# A helical minibinder against a Bacteroidota translation initiation factor

The starting design is an 85-residue minibinder that rests its second and third helices on the strands and loops of its target, a translation initiation factor from a Bacteroidota bacterium. All structures and binding effects described here are computed, not measured.

Target sequence: MGYFWGMAGEEDRWVYSTRGLTPEEPPEPETPPRQDLRVERRRLAGGREVTLIKGFVGRRADLETLARQLRQACATGGSLTSEGILLQGNFVEKVITLLQSQGHKVKRSGG

Starting binder: SMTRAEYVRRLREVVDRAETEAELDAAENEMVRIAREYRRSQRAAGNTEDVEDDADNPEVGGGGLYPEIFWTDYLAAQDRVRAAQ

Predicted complex (target, then binder):
Amino acid sequence: MGYFWGMAGEEDRWVYSTRGLTPEEPPEPETPPRQDLRVERRRLAGGREVTLIKGFVGRRADLETLARQLRQACATGGSLTSEGILLQGNFVEKVITLLQSQGHKVKRSGG
Amino acid sequence: SMTRAEYVRRLREVVDRAETEAELDAAENEMVRIAREYRRSQRAAGNTEDVEDDADNPEVGGGGLYPEIFWTDYLAAQDRVRAAQ
Repeated sequence: MGYFWGMAGEEDRWVYSTRGLTPEEPPEPETPPRQDLRVERRRLAGGREVTLIKGFVGRRADLETLARQLRQACATGGSLTSEGILLQGNFVEKVITLLQSQGHKVKRSGG
Repeated sequence: SMTRAEYVRRLREVVDRAETEAELDAAENEMVRIAREYRRSQRAAGNTEDVEDDADNPEVGGGGLYPEIFWTDYLAAQDRVRAAQ
């Protein structure tokens, strides 16, 4: 007796029995939303420079991941601060380029 | 050996006394010496957990010289000195 759950879709959906074999878009990994960041060079009293990245919105773990990526990309030391990410040295141009390549809106601020 | 609490206290004291750019410059130099002393003390005790990564490689910018508390206090002090001009 062939009641058939109106999921005749079994047949249609299974026309692609290779669905499991075709590349499916994986669930998009959790990523922070596109950011609107400010990048600032700041000169210390002794003349050394630091680069500050401000305006991140999101989970702390994602902020820490970004900070680590920036430290590695610039091959420098850095830290989180109450104002955002700090990198030792003047890396404003490199940081702006990198963050823009990741799709973020980035503004240079300060001097 | 220097404890973390003593390290933080010493950094804050040096920064809090600066009222001019010249004094803040001198404070920065003193903070660097304190940070190096702390790093040496922690390494001698076999404890590297409180030291920033790559602190053992001075050629890469020495992240352990300038811990987060230093940057937060230093930047705030610099703002105060500039505003007082």

Helix 2 meets the target's Ala45–Gly46 loop and nearby Arg48. Helix 3 lays Trp71 across target Leu44 and Leu86, while its far end makes polar contacts with target Arg42 and Arg43. Each step mutates the baseline, the best design so far, and is compared with it. Residues belong to the binder unless labelled as the target's.

## The helices and the loop between them

Step 1, Glu21→Leu, is expected to reduce affinity. This helix 2 glutamate only grazes target Ala45, yet the mutant cannot be placed reliably on the target. So faint a contact does not explain the loss.

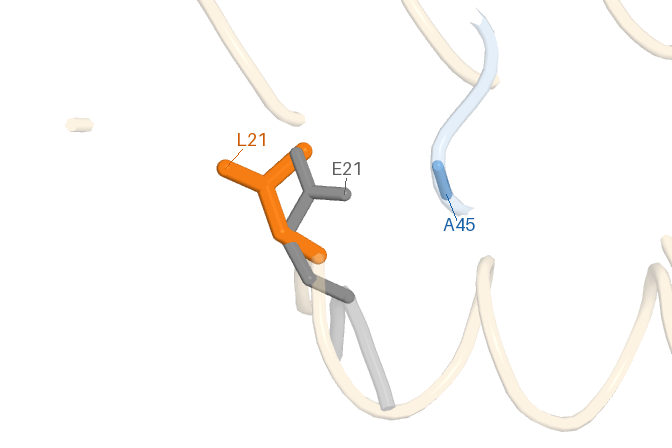
Glu21→Leu beside target Ala45, with the old side chain gray, the new one orange and the target blue. The close-ups each come from a single predicted structure, whose polar contacts are dashed; the text goes by what most predictions agree on, which may be fewer bonds.

In step 2, Glu52→Asp leaves predicted affinity essentially unchanged and is not kept. The loop retains its charge, and neither side chain has a lasting contact with the target.

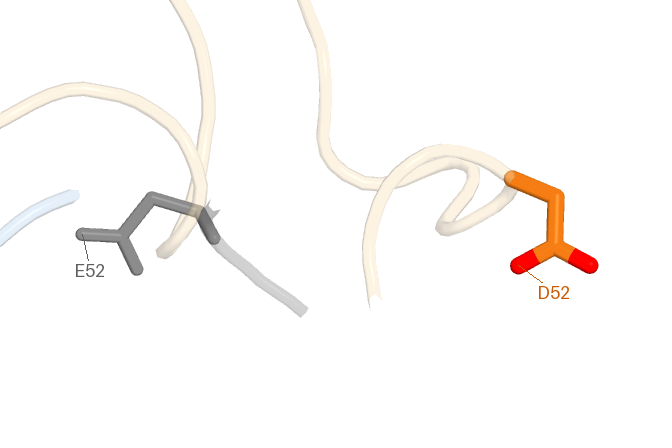
Glu52→Asp, with no target residue near enough to draw.

Step 3, Asp54→Ser/Trp71→Lys, is expected to reduce affinity sharply, leaving no dependable binding mode. Asp54 in the loop has no steady partner, whereas Trp71 covers target Leu44, Leu86 and Gln88. Replacing that broad ring with a charged chain is the likelier cause, though the mutations are not separated.

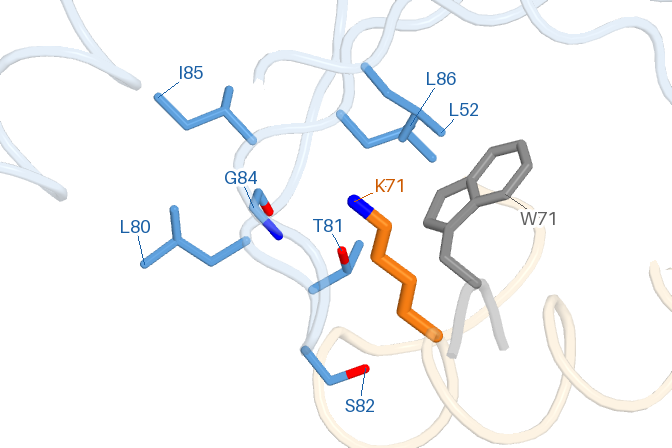
Trp71→Lys among target residues including Leu52, Thr81 and Leu86.

Lower affinity is predicted for step 4, Gly62→Thr/Thr72→Tyr. Gly62 in the loop makes no regular contact, and Thr72 on helix 3 just brushes target Thr81 and Ser82. The mutant's placement is uncertain, perhaps because tyrosine crowds that target loop or threonine restricts the binder's backbone.

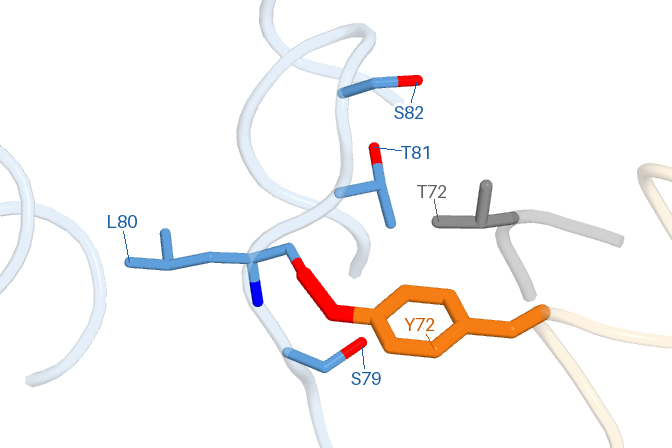
Thr72→Tyr beside target Ser79 through Ser82.

## Around target Arg42 and Arg48

Step 5, Gln78→Asn, is expected to leave affinity about the same, so the baseline stands. On helix 3, glutamine hydrogen-bonds to target Arg42 and the Arg43 backbone. The shorter amide instead touches target Leu44 and bonds to the Ala45 backbone. Gains and losses, here and elsewhere, appear to cancel.

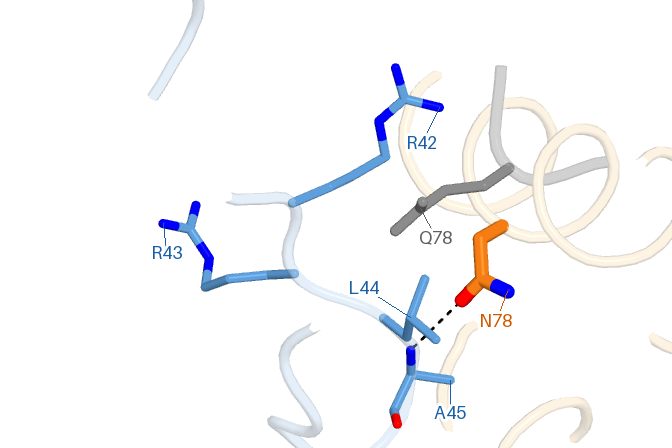
Gln78→Asn beside target Arg42 through Ala45.

Glu28→Arg, in step 6, is expected to reduce affinity greatly. Glu28 on helix 2 lies against target Leu44, bonds to the target's Gly46 backbone and forms a salt bridge with its Arg48. Arginine yields no credible complex, plausibly because two positive charges now face each other.

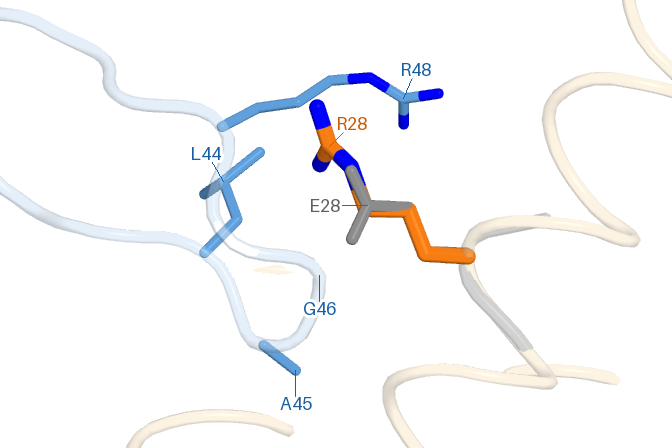
Glu28→Arg near target Leu44, Gly46 and Arg48.

A large drop in predicted affinity follows Leu75→His in step 7. Leu75 on helix 3 rests against target Arg42 and hydrogen-bonds to it through the backbone. The mutant has no clear placement, suggesting that a rigid, polar ring suits this site poorly.

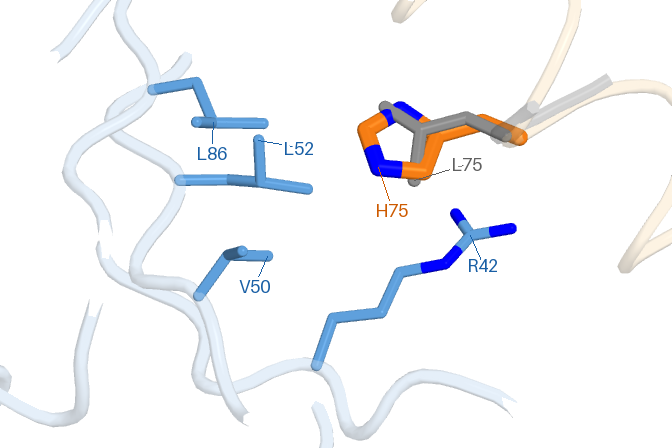
Leu75→His with target Arg42, Val50, Leu52 and Leu86.

Step 8, Leu75→Phe/Gln78→Val, is also expected to reduce affinity strongly. Both original residues engage target Arg42, and no reliable complex emerges without them. A ring may again fit poorly at 75, but valine also removes an amide and is a weak helix former.

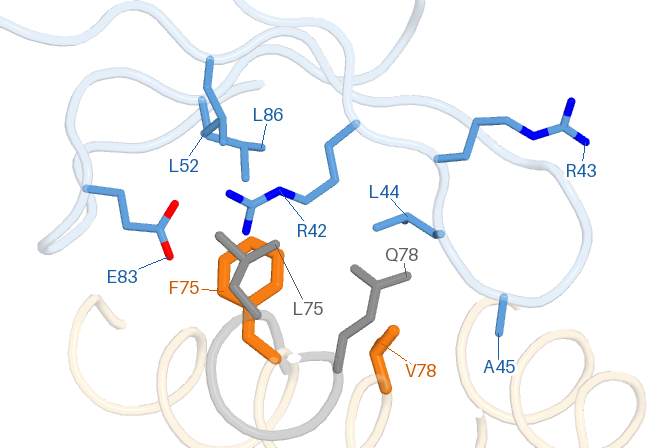
Leu75→Phe/Gln78→Val near target Arg42 through Ala45, Leu52 and Leu86.

Step 9, Glu28→Leu, is expected to enhance affinity greatly and becomes the baseline. Leucine gives up the salt bridge and lies against target Arg48, whose stem offers a nonpolar surface. Asn29 now hydrogen-bonds to that arginine, and the Gly63 and Gly64 backbones bond to target Gln88. These gains presumably outweigh the glutamate's contacts, since salt bridges often contribute little when water competes for them.

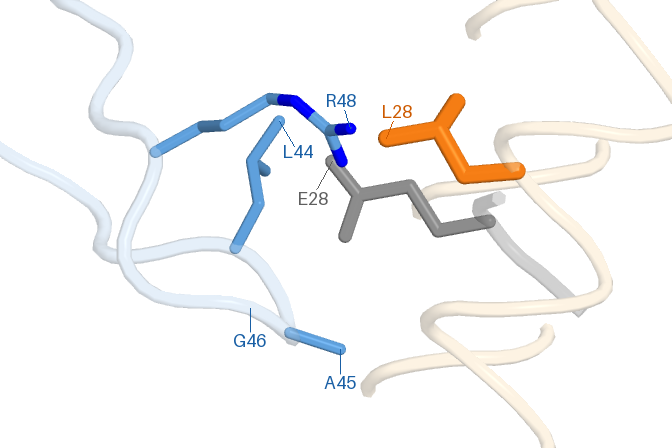
Glu28→Leu near target Leu44, Gly46 and Arg48.

## Along target Ser79 to Gln88

In step 10, Glu21→Arg/Gly64→Leu is expected to reduce affinity severely. Glu21 scarcely reaches target Ala45, but Gly64 supplies one of the new bonds to target Gln88. The mutant has no trustworthy binding mode. Its loop may need glycine's flexibility, although step 1 shows that position 21 is sensitive too.

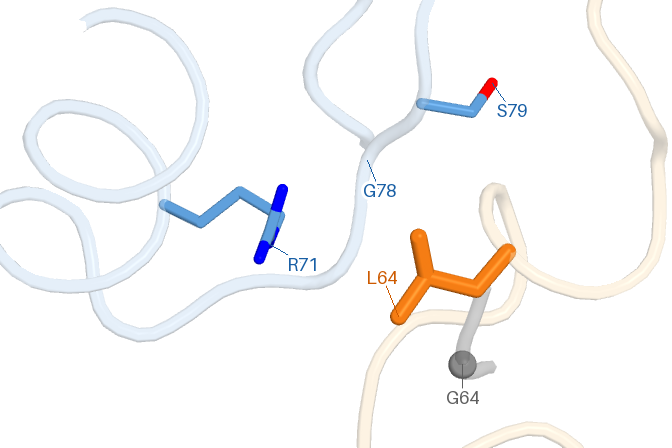
Gly64→Leu with target Arg71, Gly78 and Ser79.

Predicted affinity falls steeply with Leu28→Gly/Glu68→Arg in step 11, and the binder's position becomes uncertain. Glycine removes the side chain resting on target Arg48 and may loosen helix 2. On helix 3, Glu68 touches target Leu80 and pairs with target Arg60, which arginine would repel. Either change could be responsible.

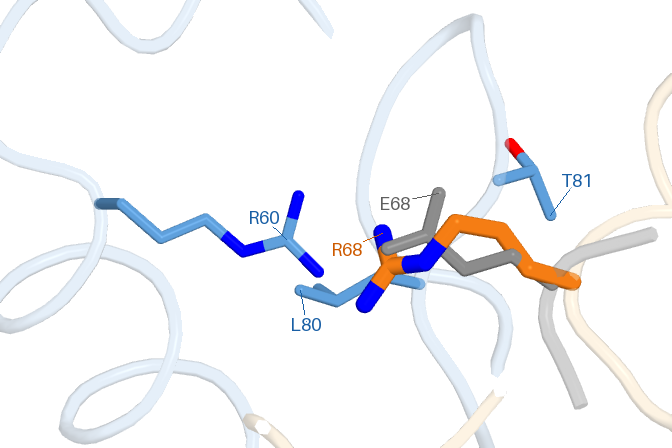
Glu68→Arg with target Arg60, Leu80 and Thr81.

Step 12, Glu59→Met/Pro67→Ala, is expected to enhance affinity, and both mutations are carried forward. Neither original residue has a steady partner. From the loop, Met59 now contacts target Leu86 and makes a backbone hydrogen bond to target Ser79, while Ala67 on helix 3 skims the surface. The binder shifts: Asn57 replaces Gly63 and Gly64 in bonding to target Gln88, and Glu68 bonds to target Ser82. The benefit may come from methionine's packing, proline's removal or both.

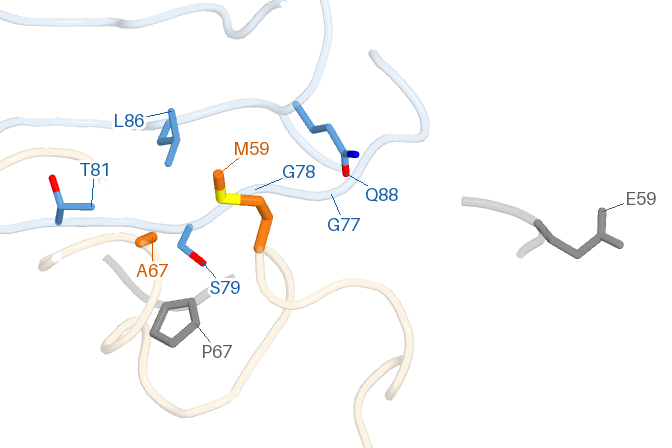
Glu59→Met/Pro67→Ala near target Ser79, Thr81, Leu86 and Gln88.

## The face of helix 3 and the preceding loop

Thr72→Ser/Gln78→Leu, in step 13, is expected to enhance affinity further and forms the new baseline. Ser72 bonds to the backbone of target Ser82, a residue threonine only brushed. Leu78 trades glutamine's hydrogen bonds for nonpolar contact with target Leu44 and Ala45. The binder moves again, restoring Glu68's salt bridge to target Arg60 while Asp25, Leu28 and Asn29 release target Arg48. Together, the mutations seem to seat helix 3 better.

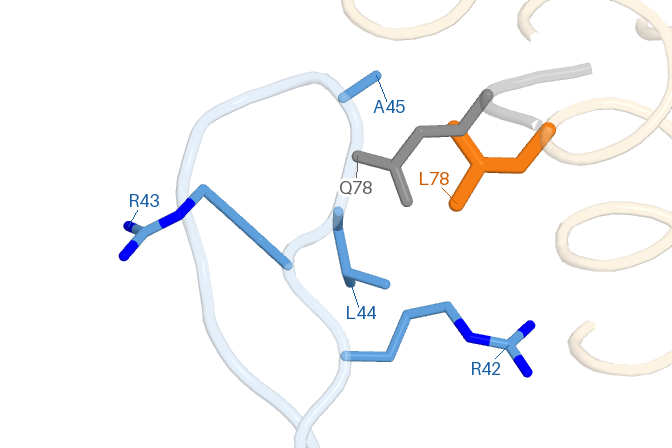
Gln78→Leu beside target Arg42 through Ala45.

Step 14, Ala67→Arg/Leu78→Ile, is expected to reduce affinity sharply and gives no convincing complex. Ala67's backbone now bonds to target Ser79, where arginine may lack room. Isoleucine branches closer to the backbone than leucine and may fit target Leu44 and Ala45 less well.

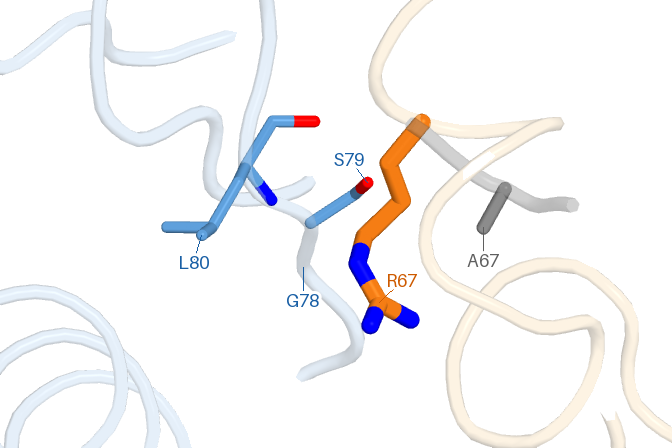
Ala67→Arg beside target Gly78, Ser79 and Leu80.

Much weaker binding is predicted for step 15, Val32→Ser/Trp71→Met. Position 32 on helix 2 has no steady contact in either form. Trp71 spans target Leu44, Thr81 and Leu86, whereas methionine meets target Leu52, Thr81 and Glu83. The binder shifts and loses its salt bridge to target Arg60, suggesting that the ring helps hold it in register.

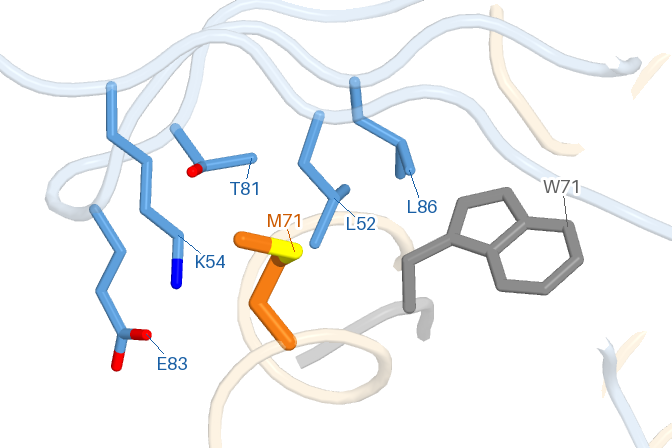
Trp71→Met near target Leu52, Thr81, Glu83 and Leu86.

Step 16, Trp71→Leu/Asp79→Ser, is likewise expected to reduce affinity greatly. In a shifted complex, Leu71 retains only target Thr81, and Ser79 on helix 3 loses aspartate's salt bridge to target Arg42. Both losses probably matter.

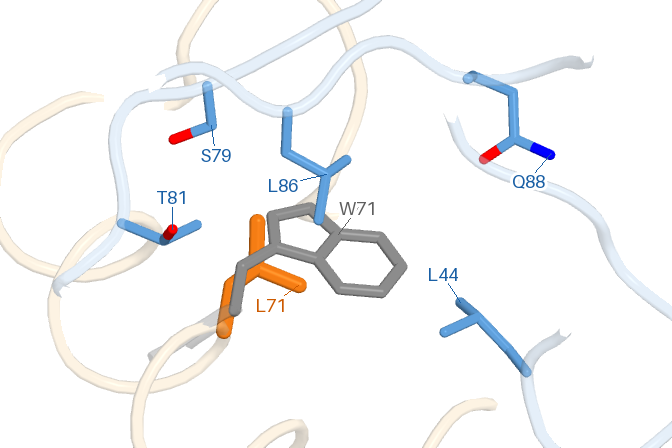
Trp71→Leu near target Leu44, Thr81 and Leu86.

With Met59→Glu/Ser72→Thr, step 17 is expected to reduce affinity. Met59 by now leans on target Arg48. Glutamate keeps that contact, adds a salt bridge and reaches target Gln88, but Thr72 loses the bond to target Ser82. The new charge pair apparently cannot repay the combined costs.

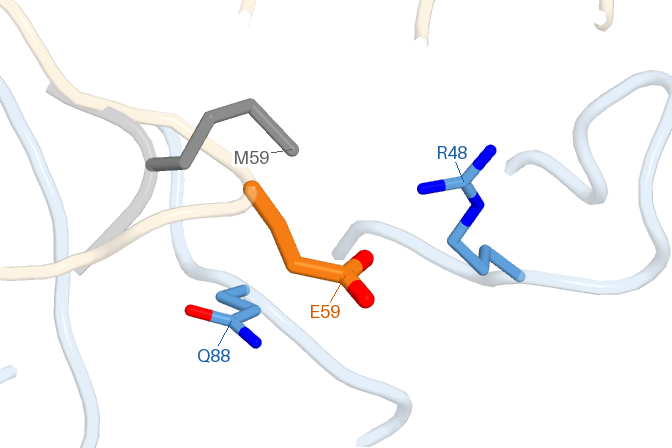
Met59→Glu with target Arg48 and Gln88.

Step 18, Val60→Ala, is expected to enhance affinity and is kept. In the loop, valine only grazes target Gly77, and alanine has no steady partner. The contacts do not account for the gain.

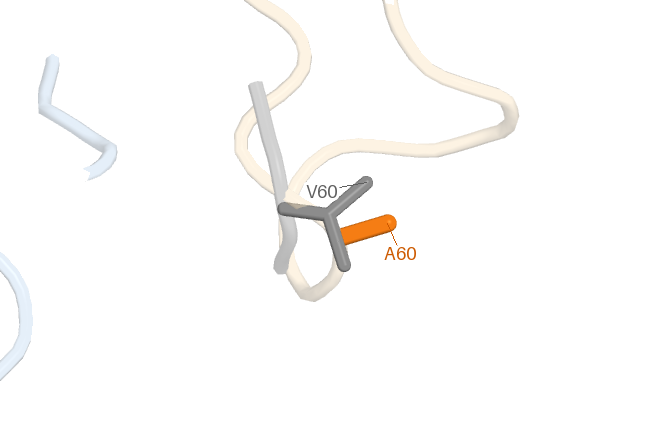
Val60→Ala, with no target residue close enough to show.

Step 19, Glu68→Asn, is expected to reduce affinity. Asparagine stays against target Leu80 and bonds to its backbone, but the salt bridge to target Arg60 and the backbone bond to target Ser79 disappear. Negative charge therefore seems useful here.

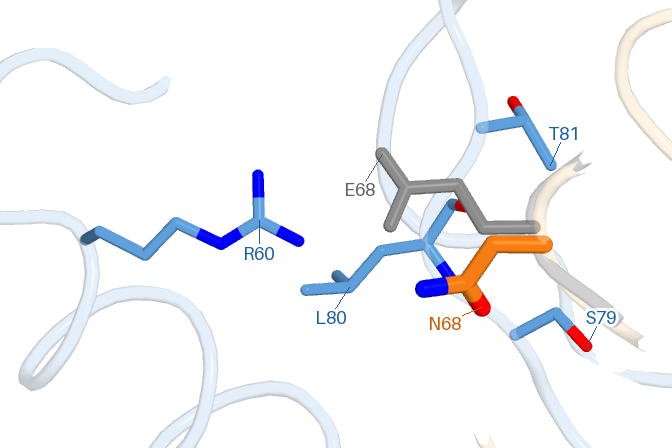
Glu68→Asn with target Arg60, Ser79, Leu80 and Thr81.

## The interface as a whole

The best design carries Glu28→Leu/Glu59→Met/Val60→Ala/Pro67→Ala/Thr72→Ser/Gln78→Leu. Its interface is modelled with confidence, and its predicted affinity is far above that of the starting binder.

Final binder: SMTRAEYVRRLREVVDRAETEAELDAALNEMVRIAREYRRSQRAAGNTEDVEDDADNPMAGGGGLYAEIFWSDYLAALDRVRAAQ

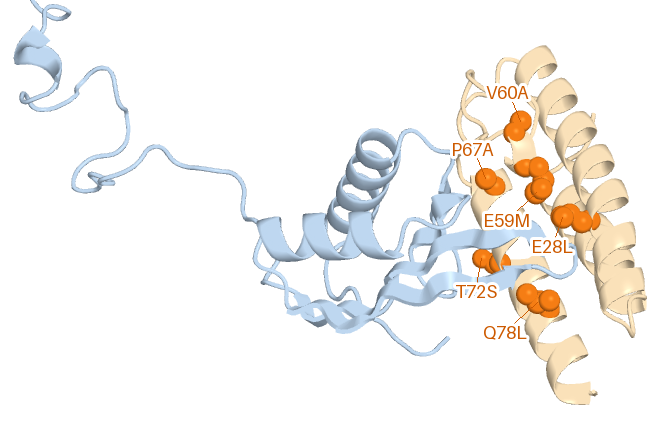
The final complex, with the target pale blue, the binder pale orange and the mutated side chains as orange spheres.

The predictions favor a nonpolar center on helix 3: tryptophan at 71 over target Leu44 and Leu86, Tyr74 against target Leu44, and leucines at 75 and 78. Around it, they favor acids at 68 and 79 facing target Arg60 and Arg42, and a small hydrogen-bonding serine at 72 beside target Ser82. Leu24 and Asp25 cover target Ala45, while Met59 rests on target Arg48 and the Pro58 backbone bonds to target Gln88. Support for the choices at 59, 67, 72, 78 and 79 comes from paired mutations.

Leucine at 28 and alanine at 60 are each favored when introduced alone, although neither holds a steady contact in the final model. The predictions disfavor arginine opposite the target's arginines, rings at 75, removal of the charge at 68, and every tested variant lacking Trp71.